Client: Which surface of the target does this nanobody cover? The target is a GDSL-type esterase/lipase family protein from Sphingomonas.

Target sequence: MRQAIAAAQIRLIEARGKKAARPDVVFLGDSITEFWLEADPWMFWPRRRNLGVSGSTTADMLIRFERDVVPLQPKILHVMGGTNDLWYGAPGPEASDSIANLVRIAERSKQLGISLILAAPPPISATAESLFASPHLYPVLVEALQRYGAAHDLVYVDYGDSLRDEHGGLRPRYTTDGVHLTRAGYHAMRQQTKQALRQLGA

Starting nanobody: QVQLVETGGGLVQPGGSLKLSCAASGSPVGSFPMGWYRQAPGKQRELVATMNYFGDTNSEDSVKGRFTISRDNAKNTVYLQMNSLKPEDTAVYYCNAEQKFPKVAEYWGQGTQVTVSS

Here is the predicted structure of the unmutated complex.
Amino acid sequence: MRQAIAAAQIRLIEARGKKAARPDVVFLGDSITEFWLEADPWMFWPRRRNLGVSGSTTADMLIRFERDVVPLQPKILHVMGGTNDLWYGAPGPEASDSIANLVRIAERSKQLGISLILAAPPPISATAESLFASPHLYPVLVEALQRYGAAHDLVYVDYGDSLRDEHGGLRPRYTTDGVHLTRAGYHAMRQQTKQALRQLGA
Amino acid sequence: QVQLVETGGGLVQPGGSLKLSCAASGSPVGSFPMGWYRQAPGKQRELVATMNYFGDTNSEDSVKGRFTISRDNAKNTVYLQMNSLKPEDTAVYYCNAEQKFPKVAEYWGQGTQVTVSS
């Protein structure tokens, strides 16, 4: 029964989000954001739009920010990216191009009066690291986002605080492939997400 | 990269049962949303059942209560259990996988014929 209710709620939430002229919150990201709707649908109720797109790099996200987010004029933008950049080999020394793309989204959000939640993506499990071209740059990305958020008084979330094991990787119970989260992983993120949204009045 | 091979089709009498298998290679089935589709002669391919990344399943109204999708990660295989078969279930059945990481891609098997006839 709970799974059947969740499936119906997912369809309703998607339809409502697509019809909203100005959503309260938009979530911009990759597959980790995209799957979030099915894992924890009440996070997106009633006027929160999920714009996760599988495979998106931070460069892709910057394009979609201008194309898809700006016209919606949300009150709050949740941004989480960089996993695909690390997979392909984050461009620029020390992931600088990936960081610059996320910083540009943050700068543009400020210019447009959109409140921002800047989120570090979940860590990569130790067993999946060998599949990535530049997994060693994950902590570099996270530290840069933390510093940028602090320097600009942004709401910053490190979801790794709820997900990492003692070695800094994604806990096995929160993943099946070392990258994507189980339902338990998304539920573990829930309080951090709710707190960040409350800080911005949602 | 990902290859899907359906088996288990055949001729069956109305009211009978079949279990289709979709063996995957090149990637774990638990890494993808999966689905079963069917195509009857002269008709468009239609969705029959789905399993999302989290293992939640859904069957379309025309087969709800009769068809169940499942998976076995150890065998890297997705199944379609078909019960109470009717002549209108006659079709080629296809397995589908939607890869979402690292690259977005869609994979199809070659299909297996199911014929429900006296």

Consultant: It covers a patch of helices and loops where aromatic side chains lie among charged and polar ones, reaching it mainly through CDR2 and CDR3. All structures and binding outcomes here are computed, not measured. Numbering runs sequentially along each chain, and every mutation is in the binder.

Client: The first round changes Val29 to Ile in CDR1, where the valine has no stable target contact. What happens?

Consultant: Predicted affinity increases, so this becomes the best design so far. Isoleucine makes no stable contact either, leaving the gain unexplained by the interface.

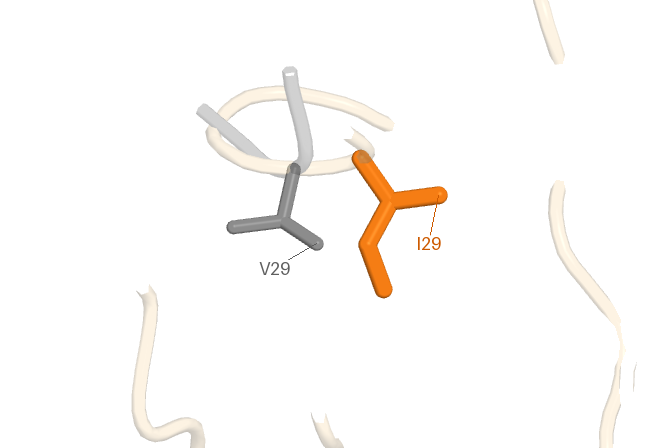
Val29 to Ile, with no target residue near enough to draw; close-ups show old side chains in gray, new ones in orange and target residues in blue. Here and below, any dashes link polar atoms that lie close in one sampled model; the text follows the consensus of the predictions, so the two can differ.

Client: Next come Phe32 to Arg in CDR1 and Asn58 to Lys in CDR2. Phe32 has no lasting contact, while Asn58 rests against target Ala7.

Consultant: The modelled interaction gets weaker, and both are dropped. Neither new residue holds a contact. Losing the touch on Ala7 may matter, but this round cannot separate the mutations.

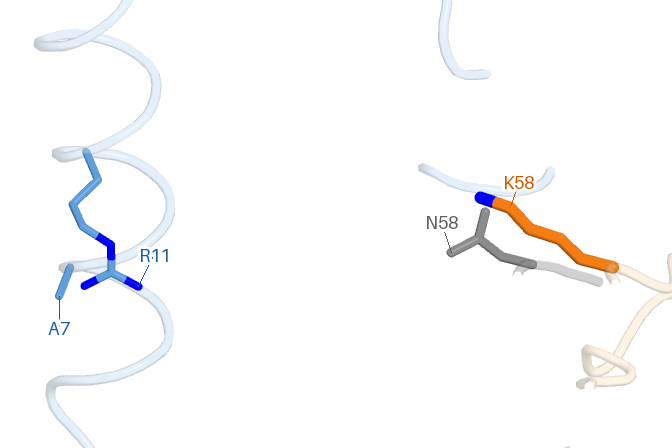
Asn58 to Lys, near target Ala7 and Arg11.

Client: What about Tyr53 to Phe in CDR2 with Lys100 to His in CDR3? Tyr53 lies against target Phe35 and His180 and hydrogen-bonds to Thr176. Lys100 touches target Phe35 and Ser54 and forms a salt bridge with Glu34.

Consultant: That is a predicted gain, and both carry forward. Phe53 keeps the packing without the hydrogen bond. His100 keeps its packing too, trading the salt bridge for a hydrogen bond to target Ser54. A compact polar ring may suit that spot, though neither mutation can take sole credit.

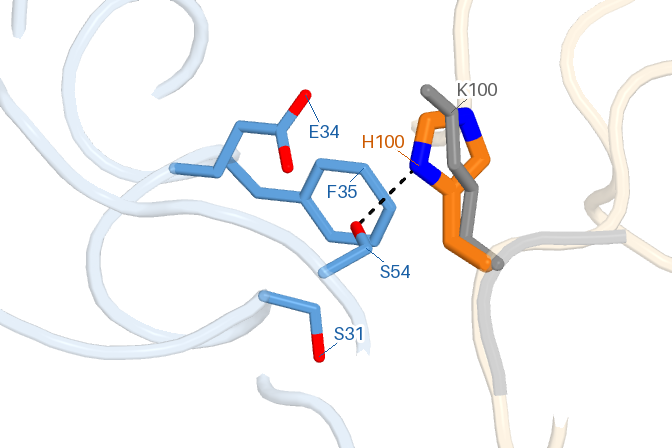
Lys100 to His, with target Ser31, Glu34, Phe35 and Ser54.

Client: Now Ser31 to Tyr in CDR1, Phe53 to Ile and His100 to Tyr. Binder Ser31 grazes target Thr176, and the other two have the contacts just described.

Consultant: The predicted loss is large, so none stays. No reliable binding pose emerges. Crowding by the tyrosines or removal of the ring at 53 could be responsible.

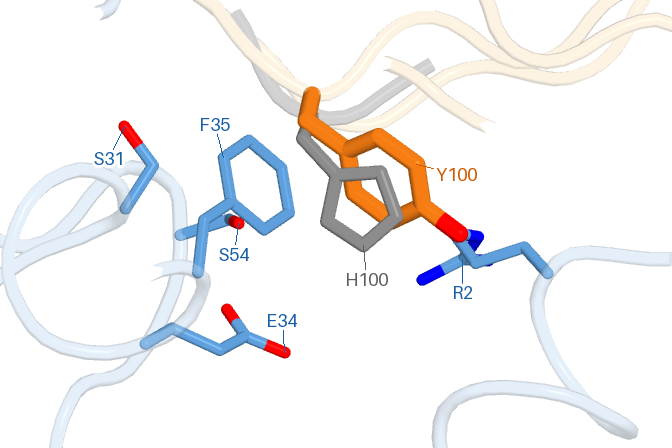
His100 to Tyr, with target Arg2, Ser31, Glu34, Phe35 and Ser54.

Client: And Phe32 to Arg alone, at a position with no lasting contact?

Consultant: It is predicted to be tolerated, with no real change, and is not adopted. Arginine makes no stable contact, although binder Ser31 gains a hydrogen bond to target Thr176. This points toward Asn58 to Lys as the cause of the second round's loss.

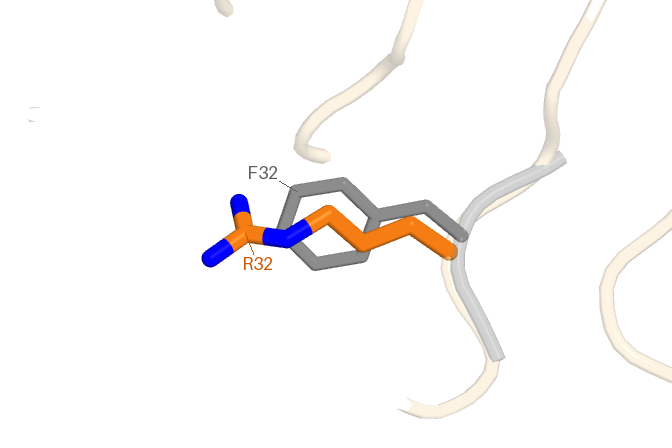
Phe32 to Arg, with no target residue within drawing range.

Client: Consider Asp56 to Trp, Phe101 to Leu and Lys103 to Gly. Asp56 in CDR2 forms a salt bridge with target Arg183. In CDR3, Phe101 nestles among target Trp87, Phe132, Val179 and His180, and Lys103 brushes Tyr88.

Consultant: Together they are predicted to be severely damaging and are discarded. The binder has no trustworthy placement. Removing a charge pair and a well-packed ring could each be costly, but their shares are unknown.

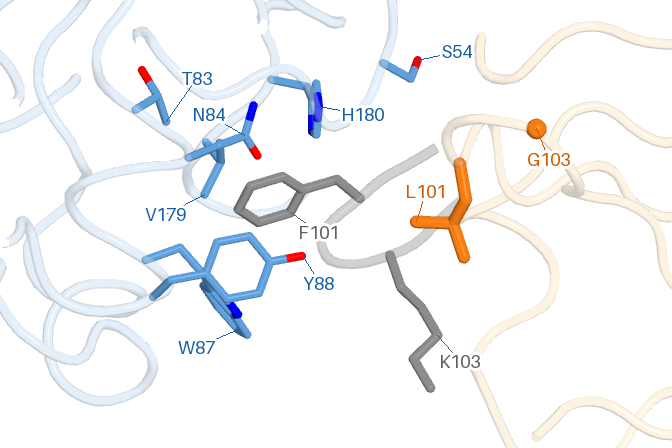
Phe101 to Leu and Lys103 to Gly, overlaid on the earlier pose near target Trp87, Tyr88, Val179 and His180.

Client: How about Phe32 to Arg, Phe53 to Tyr and, in CDR3, Glu106 to Asp? Only Phe53 has steady contacts, with target Phe35 and His180.

Consultant: The modelled interaction gets stronger, and all three join the best design so far. Tyr53 keeps the packing and hydrogen-bonds to target Thr176 and the His180 backbone, while Arg32 and Asp106 make no stable contact. Binder Ser31 also bonds to Thr176, Phe101 reaches target Thr83, and Lys103 replaces Val104 against target Ser54. Binder Pro102 loses its backbone hydrogen bond to target Tyr88. The tyrosine hydroxyl plausibly helps, but it is not isolated here.

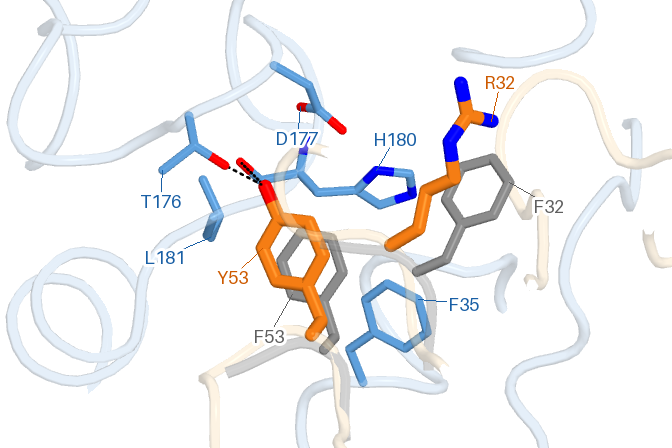
Phe53 to Tyr and Phe32 to Arg, with target Phe35, Thr176, Asp177, His180 and Leu181.

Client: Phe54 in CDR2 sits among target Phe35, Glu38, Ala39, Thr182, Arg183 and Tyr186. What does Phe54 to His do?

Consultant: Predicted affinity decreases sharply, so phenylalanine stays. No dependable pose is found. The pocket probably needs a large nonpolar ring, which the smaller, polar histidine cannot supply.

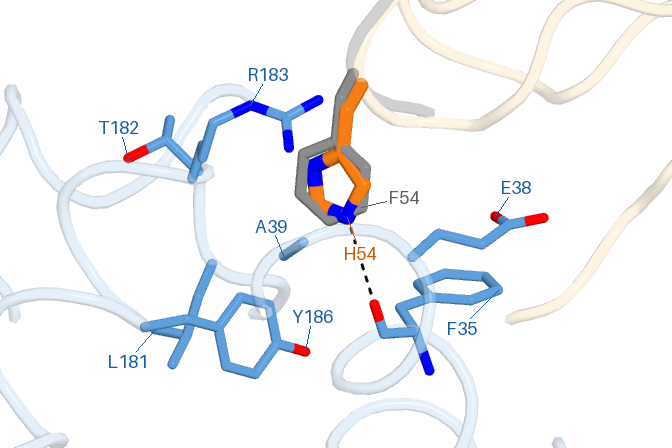
Phe54 to His, among target Phe35, Glu38, Ala39, Thr182, Arg183 and Tyr186.

Client: What of Ser31 to Ile? That serine hydrogen-bonds to target Thr176.

Consultant: It brings a predicted loss and is set aside. Isoleucine lies against target Thr176 and Asp177 but has no hydroxyl to bond with, suggesting that this polar edge prefers a polar partner.

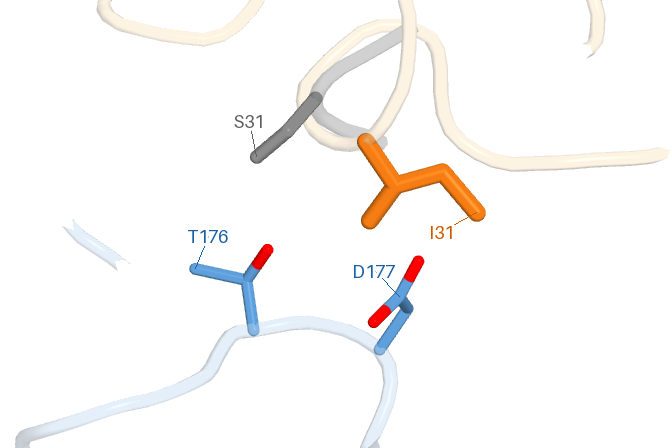
Ser31 to Ile, beside target Thr176 and Asp177.

Client: Suppose Ser31 to Ile comes with His100 to Lys. The serine bonds to target Thr176, and the histidine touches target Phe35 and bonds to Ser54.

Consultant: The modelled interaction gets much weaker, and neither is kept. Ile31 only skims the target. Lys100 regains the salt bridge to target Glu34 but lacks the bond to Ser54. Binder Pro102 recovers its bond to target Tyr88, while Lys103 leaves Ser54. The drop exceeds that of Ile31 alone, which argues for histidine at 100 despite lysine's charge pairing.

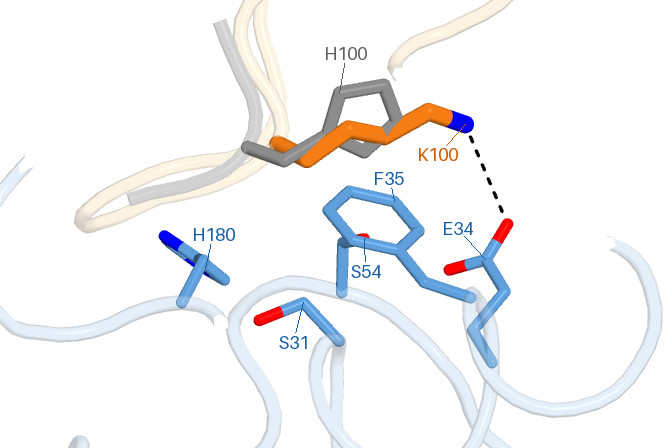
His100 to Lys, with target Ser31, Glu34, Phe35, Ser54 and His180.

Client: Take Pro28 to Leu in CDR1, Asn58 to Lys and Lys103 to Arg. Pro28 has no steady contact, Asn58 grazes target Ala7 and Arg11, and Lys103 rests on target Ser54.

Consultant: A large predicted loss rules them out. The pose shifts: Arg103 meets target Tyr88, and binder Ile29, Arg32 and Tyr53 engage target Asp177. Leu28 and Lys58 hold no contact. The hydrogen bonds to target Thr176 disappear, as does Phe101's contact with Thr83, and the new arrangement apparently cannot compensate.

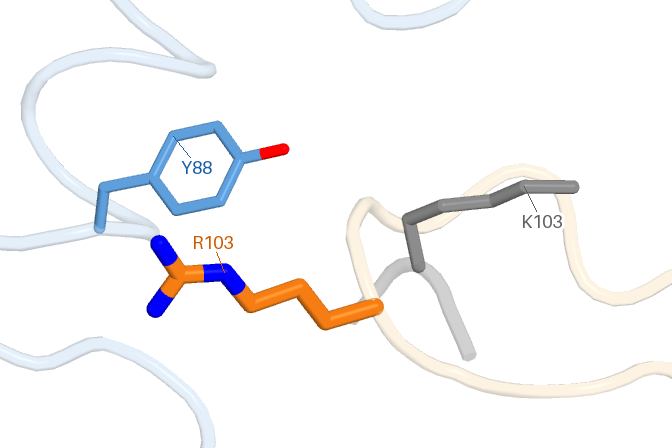
Lys103 to Arg near target Tyr88, with the old binder superimposed on the new pose.

Client: And Phe54 to Pro, in the pocket between target Phe35 and Tyr186?

Consultant: Predicted affinity decreases steeply, with no credible pose, so it is rejected. Like histidine, proline probably cannot replace the broad nonpolar ring, and it may also distort the loop.

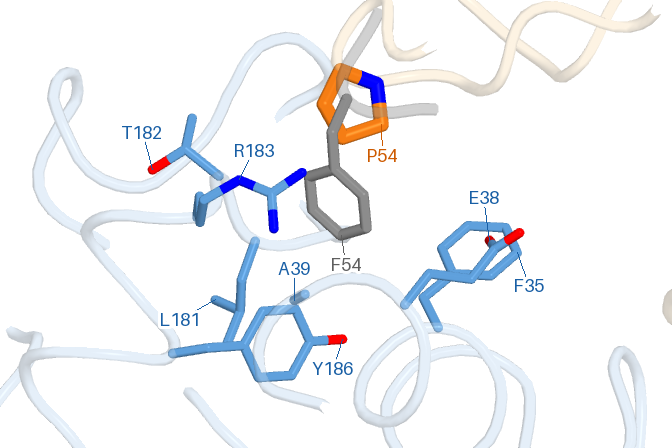
Phe54 to Pro, laid onto the earlier pose among target Phe35, Glu38, Thr182, Arg183 and Tyr186.

Client: Next are Tyr53 to Phe, Lys103 to Arg and Val104 to Thr. Tyr53 bonds to target Thr176 and His180, Lys103 touches target Ser54, and Val104 has no lasting contact.

Consultant: The set is predicted to be damaging and is left behind. Phe53 still packs but loses its hydrogen bonds, one possible cause. Arg103 only brushes target Gly55 and Tyr88, while Thr104 takes over at Ser54.

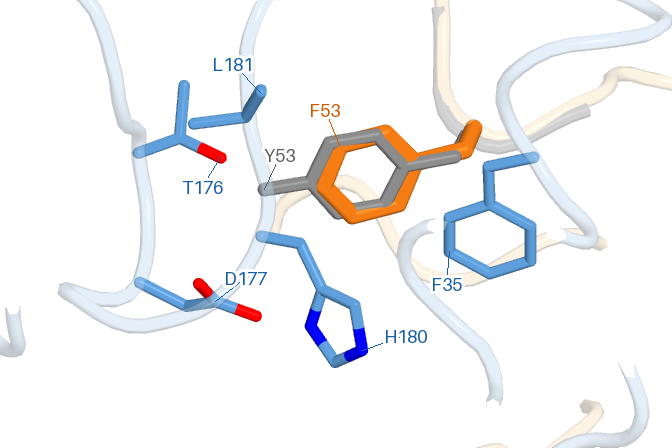
Tyr53 to Phe, with target Phe35, Thr176, Asp177, His180 and Leu181.

Client: Pro102 in CDR3 lies against target Trp87. How does Pro102 to Ile fare?

Consultant: The modelled interaction gets far weaker, so proline remains. Yet isoleucine touches both target Trp87 and Tyr88, and binder His100 adds a backbone bond to target Ser54. Lys103 moves from Ser54 to target Gly55 and forms a salt bridge with Asp60. These contacts do not explain the loss; proline's rigidity may hold the loop in a useful shape.

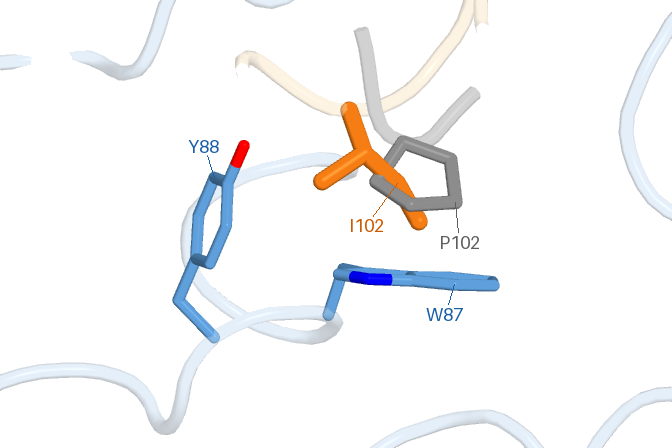
Pro102 to Ile, beside target Trp87 and Tyr88.

Client: What about Pro28 to Leu with Ser31 to Ile? Pro28 has no steady contact, and the serine bonds to target Thr176.

Consultant: The predicted loss is large, and both are dropped. Ile31 touches Thr176 without bonding, Leu28 finds no partner, and binder Ile29 reaches target Leu131. This is worse than Ile31 alone, so Pro28 may help shape CDR1.

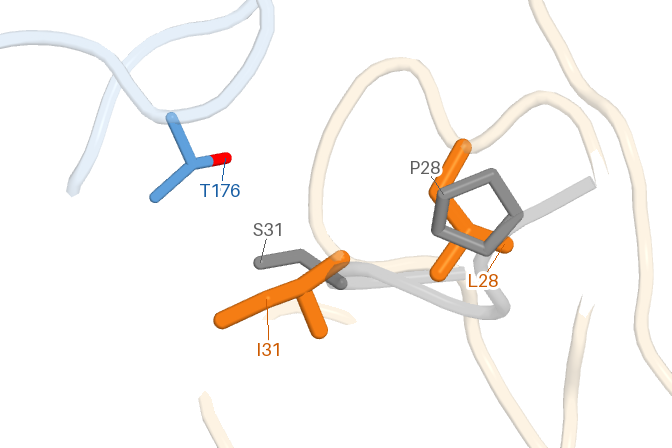
Ser31 to Ile and Pro28 to Leu, with target Thr176.

Client: And Tyr53 to Phe with Asn58 to Lys? Tyr53 bonds to target Thr176 and His180, and Asn58 skims target Ala7 and Arg11.

Consultant: Predicted affinity decreases, so neither is taken up. Phe53 packs without hydrogen bonds, Lys58 holds no contact, and binder Lys103 leaves target Ser54. The missing hydroxyl or a positive charge near Arg11 could be the cause.

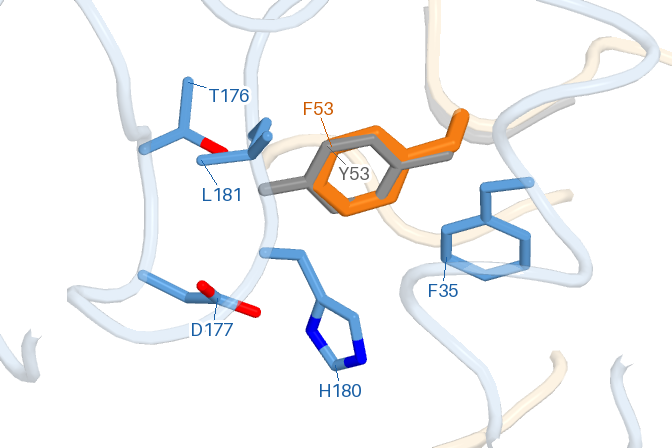
Tyr53 to Phe, near target Phe35, Thr176, Asp177 and His180.

Client: Now Tyr53 to Trp with Phe101 to Tyr. Tyr53 has those same bonds, while Phe101 sits among target Thr83, Asn84, Trp87, Phe132, Val179 and His180.

Consultant: The pair is predicted to be strongly damaging and is discarded. Trp53 touches target Phe35, Asp177 and His180 without hydrogen bonds. Tyr101 bonds to Asp177 but keeps only Trp87 and His180 from the old pocket, and binder Lys103 loses target Ser54. Both larger side chains may fit poorly, though either could dominate.

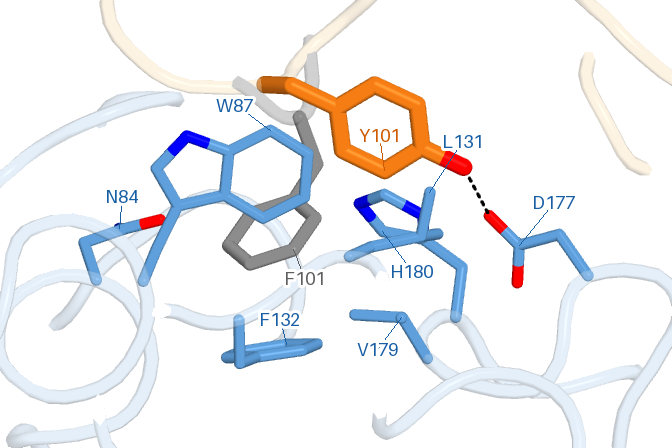
Phe101 to Tyr, among target Asn84, Trp87, Phe132, Asp177, Val179 and His180.

Client: Which design is best overall, and what does this target want?

Consultant: The seventh round's design, carrying Val29 to Ile, Phe32 to Arg, Lys100 to His and Glu106 to Asp. Its modelled interaction is much stronger than the starting one, with moderate confidence in the interface.

Final nanobody: QVQLVETGGGLVQPGGSLKLSCAASGSPIGSRPMGWYRQAPGKQRELVATMNYFGDTNSEDSVKGRFTISRDNAKNTVYLQMNSLKPEDTAVYYCNAEQHFPKVADYWGQGTQVTVSS

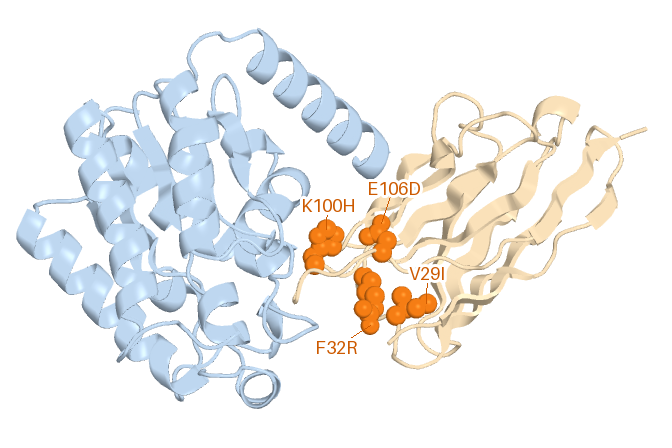
The final complex, with the target pale blue, the binder pale orange and side chains that differ from the start as orange spheres.

Consultant: The predictions favor nonpolar aromatic rings at binder positions 54 and 101, the first between target Phe35 and Tyr186, the second among Trp87, Phe132, Val179 and His180. They favor hydroxyls on binder Ser31 and Tyr53 facing target Thr176, histidine at 100 beside target Ser54, and a rigid Pro102 against target Trp87. Binder Asp56 supplies a negative partner for target Arg183, though its value is never isolated, and Ile29 helps for unclear reasons.

They argue against histidine or proline at 54, isoleucine at 31 or 102 and, less directly, lysine at 58 or 100 and leucine at 28. On this surface, an added contact or salt bridge is no guarantee of a predicted gain.